The chemical problem at this site is a mixed surface. The target, a rhodanese domain-containing protein from Actinomycetota, presents methionine, isoleucine and phenylalanine side chains close to acidic and basic ones, largely on helices. A binder has to cover the greasy parts without leaving charged groups stranded away from water. The binder here is a 125-residue nanobody (VHH). All structures and binding outcomes below are predictions from a computer model, and none is measured in the laboratory.

Target sequence: MALGINNSPSIEPEQLEKLIQDGFKLIDVREQDEWNAGHHKSAEHIPMGMITDNMNKFKDSEKYIFVCRSGARSGRVTNFIASQDIESYNLSGGMKELQNFTEKIFNSEGNPGQII

Starting nanobody: EVQLVESGGGLVQPGGSLRLSCAASGVTSGNYAMGWFRQAPGKGREFVATHLIYNGRERTNYADSVKGRFTISRDNAGNSVYLQMNSLRAEDTAVYYCLFLELEGRGGGIDDPYWGQGTQVTVSS

Structure prediction before any mutation:
């Protein structure tokens, strides 16, 4: 079966800041090197491969936005978490698009970051 | 291909106990997670417990709703996991599904999960 990436629940990058203010939790599922190079200031890092090891962190009383580089990995994570009746959305276009809509991209040293 | 067979479900009174078993066949990696999710009618699959083995290290994780009442374990010789469920409550009524994820590669198996057929647990007076 083809992956349903285009069918995952999603939000657009320009919506992100308001949704964070409304209490949504931003989860970055990229690898450590991608995270270290540049990530959103408000994000928590849980690489895609560690989602299952962190299942106890996802609460059905919370709302999540998952992000990766382009949206593909995070779409798969979104589908997996949303199937558990946990409100979850994929960030459309990933960090690549998000970087054009925010000044809040920092590397792990706290300096301006790059999306790799 | 990994195949999973669950067993041990049934009807039990509140406060009772059940032990679920899941046997995996076709496993080719020593790095994997096995665990249990459950699904009540009209709801999504809720996380219950996982047992992860990665490079010889083992970790367990539990949903808050079952901590202290449920224990996940595995046998030493095989690829089987067990869920000991004590102090059962009506809220625990669900079909319990075994999950298997290969922890090779970057995706952690979540885009290709293996699910068992499910075993019914009913907690009722």
């Amino acid at each position: 079966m083809a992956l349903g990436i285009n069918n995952s629940p999603s939000i657009e990058p320009e919506q992100l800041e308001k949704l964070i203010q409304d209490g949504f939790k931003l989860i970055d599922v990229r690898e450590q090197d991608e995270w270290n190079a540049g990530h959103h200031k408000s994000a928590e890092h849980i690489p895609m491969g560690m989602i299952t090891d962190n299942m106890n962190k996802f609460k059905d009383s919370e709302k999540y936005i998952f992000v990766c580089r382009s949206g593909a990995r995070s779409g798969r994570v979104t589908n997996f978490i949303a199937s558990q009746d946990i409100e979850s959305y994929n960030l459309s276009g990933g960090m690549k698009e998000l970087q054009n809509f925010t000044e809040k991209i920092f590397n792990s040293e706290g300096n301006p970051g790059q999306i790799i | 291909e990994v195949q999973l067979v669950e067993s041990g479900g049934g009807l039990v009174q509140p406060g009772g106990s059940l032990r679920l078993s899941c046997a995996a066949s076709g496993v080719t990696s020593g790095n994997y997670a096995m665990g249990w999710f459950r699904q009540a009618p009209g709801k999504g699959r809720e996380f219950v417990a996982t047992h992860l083995i990665y490079n010889g290290r083992e970790r367990t994780n539990y949903a808050d709703s079952v901590k202290g009442r449920f224990t996940i374990s595995r046998d030493n010789a095989g690829n089987s996991v067990y869920l000991q469920m004590n102090s059962l409550r009506a809220e625990d009524t669900a079909v319990y599904y075994c999950l298997f994820l290969e922890l090779e590669g970057r995706g952690g198996g979540i885009d290709d999960p293996y699910w068992g057929q499910g075993t019914q647990v009913t907690v009722s007076s």

Residues are numbered sequentially along each chain, not by an antibody scheme. Each step makes one swap in the running best, which at first is the starting nanobody.

## Step 1: I110L

For the I110L variant, the predicted binding affinity holds about steady. Ile110, in the binder's CDR3, rests against the target's Met48, Ile51, Val77 and Phe80, and leucine reaches the same residues. A backbone hydrogen bond between binder Arg106 and target Gly49 disappears, at no evident cost. The patch seems to accept either branched hydrocarbon. The running best keeps Ile110.

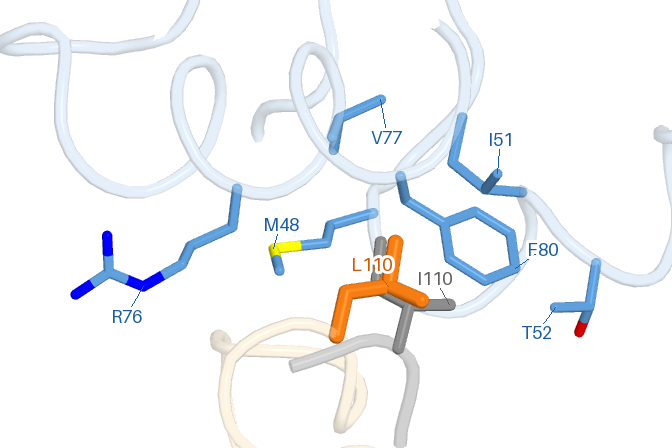
I110L beside target Met48, Ile51, Thr52, Arg76, Val77 and Phe80, with the old side chain gray, the new one orange and target residues blue. In every panel, a dashed line is a polar contact in that particular model; a bond that most other predictions lack is treated as absent in the text.

## Step 2: R59L

For the R59L variant, the predicted strength of binding shrinks sharply. Arg59, in the binder's CDR2, forms a salt bridge with target Asp53. With leucine there, the model cannot place the nanobody reliably. Leucine offers a carboxylate neither charge nor hydrogen bonds, which probably accounts for the loss. Arg59 stays.

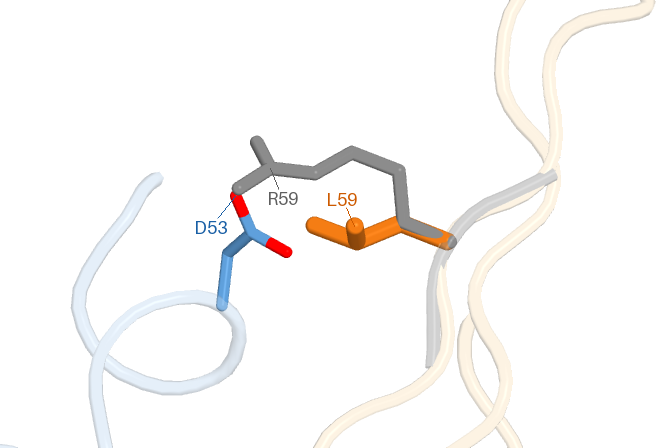
R59L, overlaid on the earlier design's pose, near target Asp53.

## Step 3: I110D

Computed against the running best, I110D is strongly negative for binding. The binder's isoleucine covers the hydrophobic patch around target Ile51 and Phe80, whereas the aspartate variant has no dependable docking arrangement. Burying a carboxylate there would mean stripping away its water with little in return. Together with step 1, this suggests that nonpolar character matters more here than exact branching. The swap is dropped.

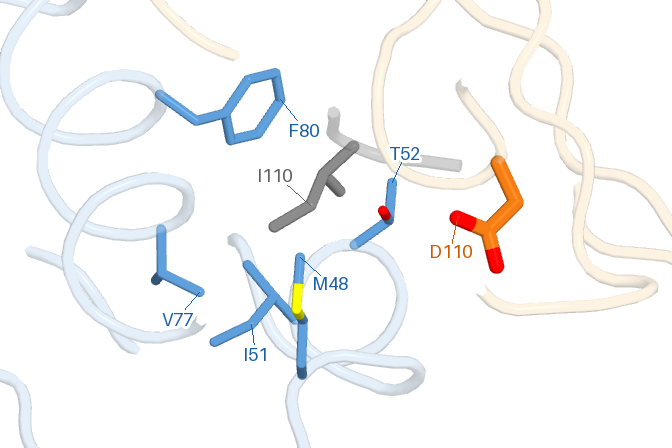
I110D, overlaid on the earlier design's pose, with target Met48, Ile51, Thr52, Val77 and Phe80.

## Step 4: R59S

Judged against the running best, the R59S variant's modelled hold on the target is much looser. The swap removes the arginine that pairs with target Asp53, and the position of the nanobody becomes uncertain. Serine can form hydrogen bonds, but it is short and neutral. Since polar serine and nonpolar leucine both fare badly, arginine's charge and reach are the likely requirements. Arg59 is retained.

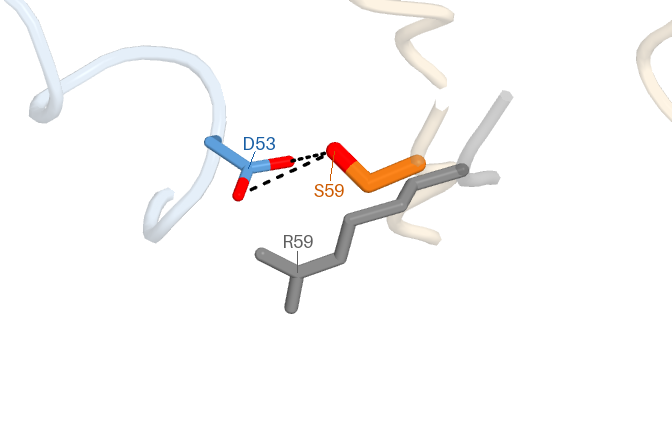
R59S near target Asp53.

## Step 5: L101F

L101F is flagged for a predicted loss of affinity. Leu101, in the binder's CDR3, leans on target Thr52, and the phenylalanine variant yields no trustworthy complex. The side chain is still hydrophobic, so the trouble may be fitting a larger, rigid ring into the space that leucine fills. Leu101 remains.

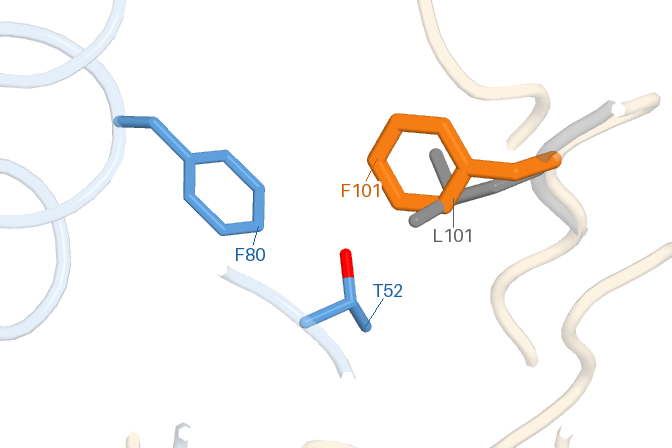
L101F, overlaid on the earlier design's pose, with target Thr52 and Phe80.

## Step 6: L101A

For the L101A variant, the computed binding affinity declines steeply. Alanine lacks most of the carbons that binder Leu101 sets against target Thr52, and the model again fails to settle on a placement. With both a larger and a smaller side chain doing worse, the position appears sensitive to size. The running best is unchanged.

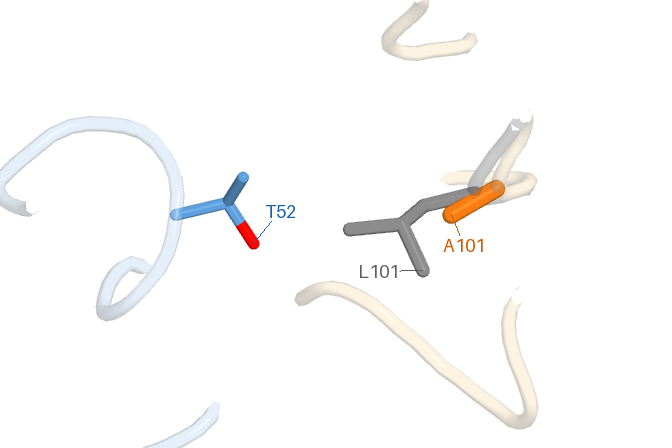
L101A, overlaid on the earlier design's pose, near target Thr52.

## Step 7: L52Y

For the L52Y variant, the expected strength of binding shrinks greatly. Leu52, in the binder's CDR2, lies against target Asp53. With tyrosine, no clear binding geometry emerges. Its hydroxyl could in principle bond to the aspartate, but the bulky ring may leave no room to do so. The swap is set aside.

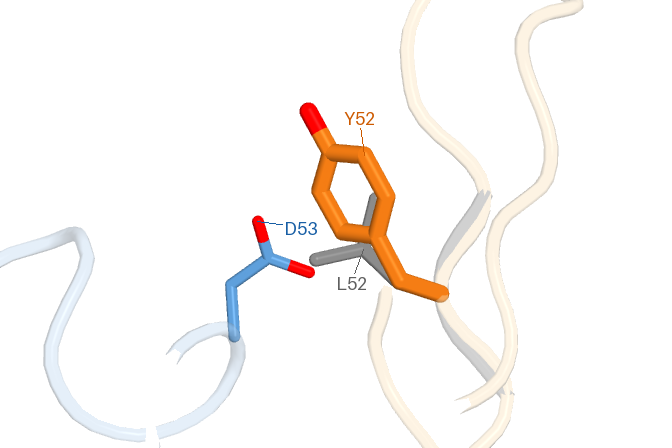
L52Y, overlaid on the earlier design's pose, near target Asp53.

## Step 8: L52K

Computed against the running best, L52K is strongly positive for binding. Where the binder's leucine merely presses on target Asp53, lysine forms a salt bridge with it and donates a hydrogen bond to the backbone of target Gly49. A slim, flexible, positive side chain plausibly suits this acidic spot better than leucine or tyrosine.

The nanobody also shifts on the target. In its framework, Phe37 gains contact with target Met55, Gln39 bonds to target Asp85 in place of Gly44, and the backbone of Arg45 switches partners from target Ser83 to Gln84. Binder Asn61 loses its bond to the backbone of target Asp53. The gain may owe something to this rearrangement as well as to the new charge pair. L52K becomes the running best.

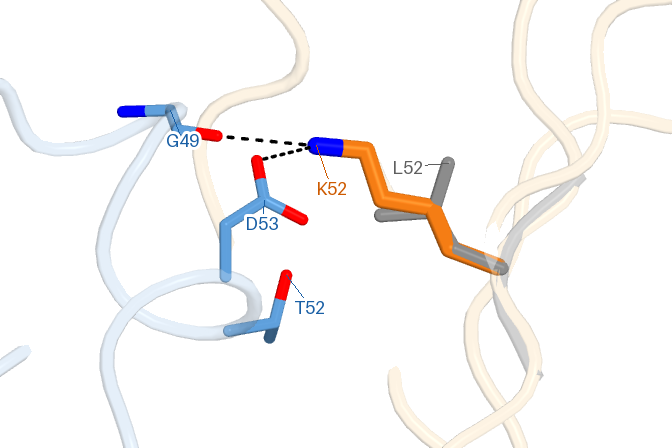
L52K, with the old binder overlaid on the new pose, beside target Gly49, Thr52 and Asp53.

## Step 9: L101S

Judged against the new running best, the L101S variant's predicted hold on the target is far looser. In the shifted arrangement, binder Leu101 sits against target Phe80. The serine variant cannot be docked with any certainty, perhaps because a small hydroxyl side chain makes a poor cover for an aromatic ring. Leu101 is kept.

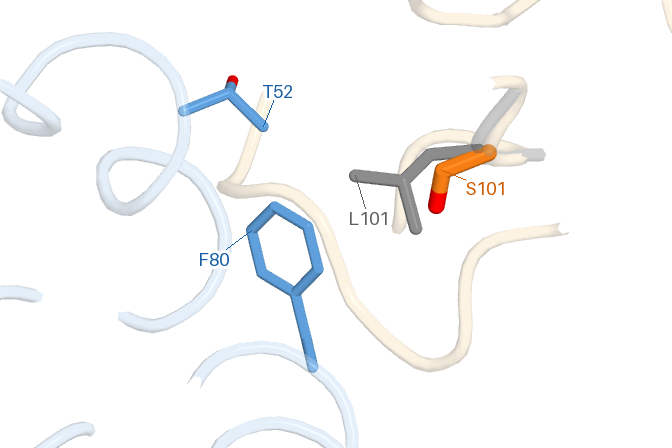
L101S, overlaid on the earlier design's pose, with target Thr52 and Phe80.

## Step 10: L101A

L101A, now made alongside Lys52, is flagged for a large predicted loss of affinity. The swap removes the leucine that meets target Phe80 and leaves the placement unresolved. Alanine is nonpolar, so serine's polarity cannot be the whole explanation for step 9. Leucine's bulk seems to be needed in both arrangements, and it stays.

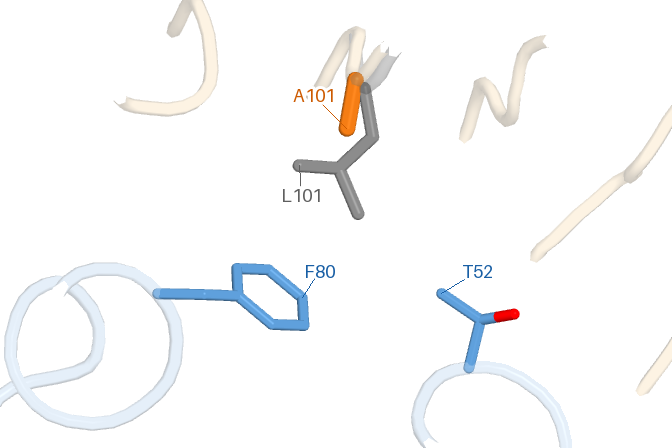
L101A in the Lys52 design, overlaid on the earlier pose, with target Thr52 and Phe80.

## Step 11: D112R

For the D112R variant, the modelled binding affinity declines. Asp112, in the binder's CDR3, only grazes target Arg76 and Asn79, and arginine finds no consistent partner. Such faint contacts explain little. Reversing the charge near target Arg76 could be unfavorable, or the swap could disturb the loop. Asp112 is retained.

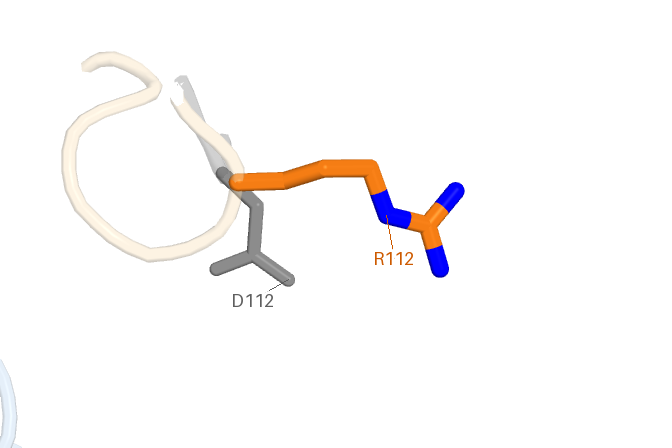
D112R, with the old binder overlaid on the new pose and no target residue near enough to draw.

## Step 12: L99T

For the L99T variant, the predicted strength of binding shrinks markedly. Leu99, at the base of the binder's CDR3, touches target Phe80, while the shorter, more polar threonine makes no lasting contact with the target. The framework loses its hydrogen bonds from Gln39 to target Asp85, Arg45 to target Gln84, and Tyr62 to target Asn56. Some starting contacts return, including a salt bridge from binder Asp64 to target Lys59, but they evidently do not compensate. Leucine on Phe80 may help hold the shifted arrangement in place. The swap is dropped.

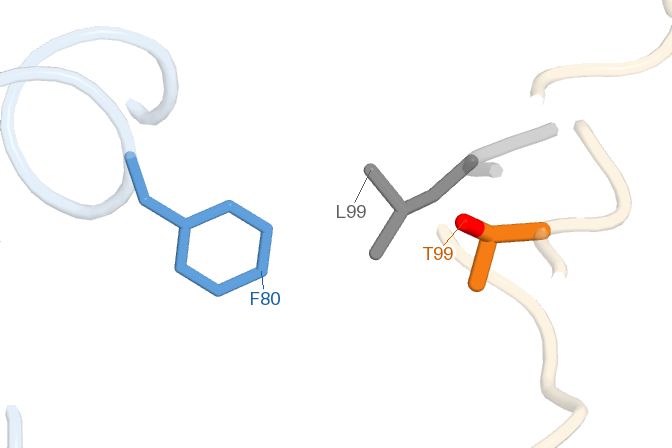
L99T near target Phe80.

## Step 13: P113F

Computed against the running best, P113F is positive for binding. Pro113, in the binder's CDR3, touches only target Phe80, whereas phenylalanine spreads across Asn79, Phe80 and Ser83. The larger ring probably helps by covering more of this helix face.

Other contacts adjust. Binder Lys52 moves its hydrogen bond from target Gly49 to Thr52, and binder Leu103 also comes to rest on that threonine. The gain comes despite binder Ile110 leaving target Met48 and Val77, and binder Arg106 approaching the like-charged target Arg73. P113F joins L52K in the running best.

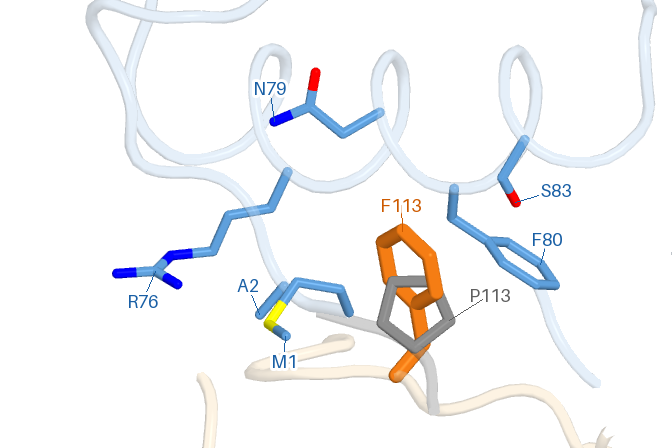
P113F with target Met1, Ala2, Arg76, Asn79, Phe80 and Ser83.

## Step 14: L103Q

Judged against the running best, the L103Q variant's computed hold on the target is much looser. Leu103, in the binder's CDR3, lies on target Thr52, but glutamine meets Gly49 instead and the nanobody moves. Framework hydrogen bonds to target Asp60 and Gln84, and that of Gln39 to Asp85, give way to the starting design's backbone bonds to Ser83 and Asp85. As in step 12, a polar replacement for leucine brings back older contacts along with a poorer prediction, which hints that these leucines support the newer arrangement. Leu103 stays.

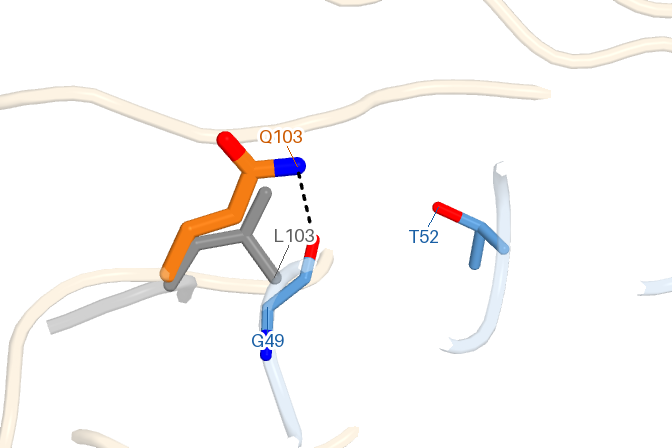
L103Q, with the old binder overlaid on the new pose, beside target Gly49 and Thr52.

## Step 15: D111T

D111T is flagged for a predicted gain in affinity. Asp111, in the binder's CDR3, forms a salt bridge and a backbone hydrogen bond with target Arg76, which threonine only brushes. Binder Ile110 gains contact with target Thr52, and binder Arg106 no longer sits close to target Arg73. Meanwhile, binder Leu103 leaves target Thr52 and binder Phe37 leaves target Met55.

These contacts do not clearly explain the gain. Possibly the salt bridge barely repays the cost of desolvating its charges, and releasing it lets the loop settle better. D111T is carried forward.

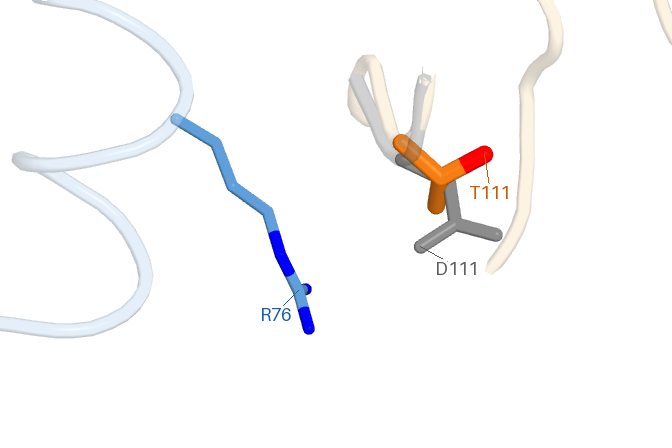
D111T near target Arg76.

## What the predictions favor

The best design overall is L52K+D111T+P113F. It is predicted to bind far better than the starting nanobody, and the model is confident in its interface.

Final nanobody: EVQLVESGGGLVQPGGSLRLSCAASGVTSGNYAMGWFRQAPGKGREFVATHKIYNGRERTNYADSVKGRFTISRDNAGNSVYLQMNSLRAEDTAVYYCLFLELEGRGGGITDFYWGQGTQVTVSS

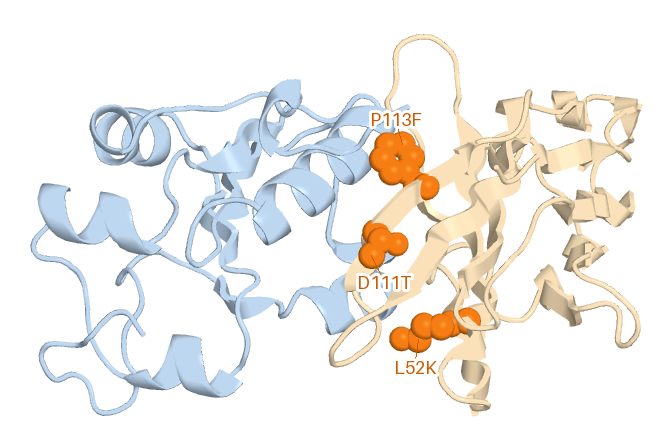
The final complex, with the target pale blue, the binder pale orange and the side chains that differ from the start as orange spheres.

The predictions favor long, positive side chains around target Asp53, supplied by binder Lys52 and Arg59. They also favor broad nonpolar cover on target Phe80, supplied by leucines at binder positions 99 and 101, isoleucine at 110 and phenylalanine at 113. Leucine serves about equally at 110 in the starting design. The framework completes the modelled interface, though no swap tests it: Phe47 rests on target Met55 and Asn56, while Phe37, Gln39, Arg45 and Trp115 engage the target stretch from Ser83 to Asp85.

The choices to avoid are neutral replacements for binder Arg59, tyrosine at 52, aspartate at 110 and arginine at 112. Smaller or more polar residues fare poorly in place of the leucines at 99, 101 and 103, and phenylalanine is also disfavored at 101. Charge pairs are best judged one at a time: the predictions reward those at target Asp53, yet prefer neutral threonine at binder position 111 to a salt bridge with target Arg76.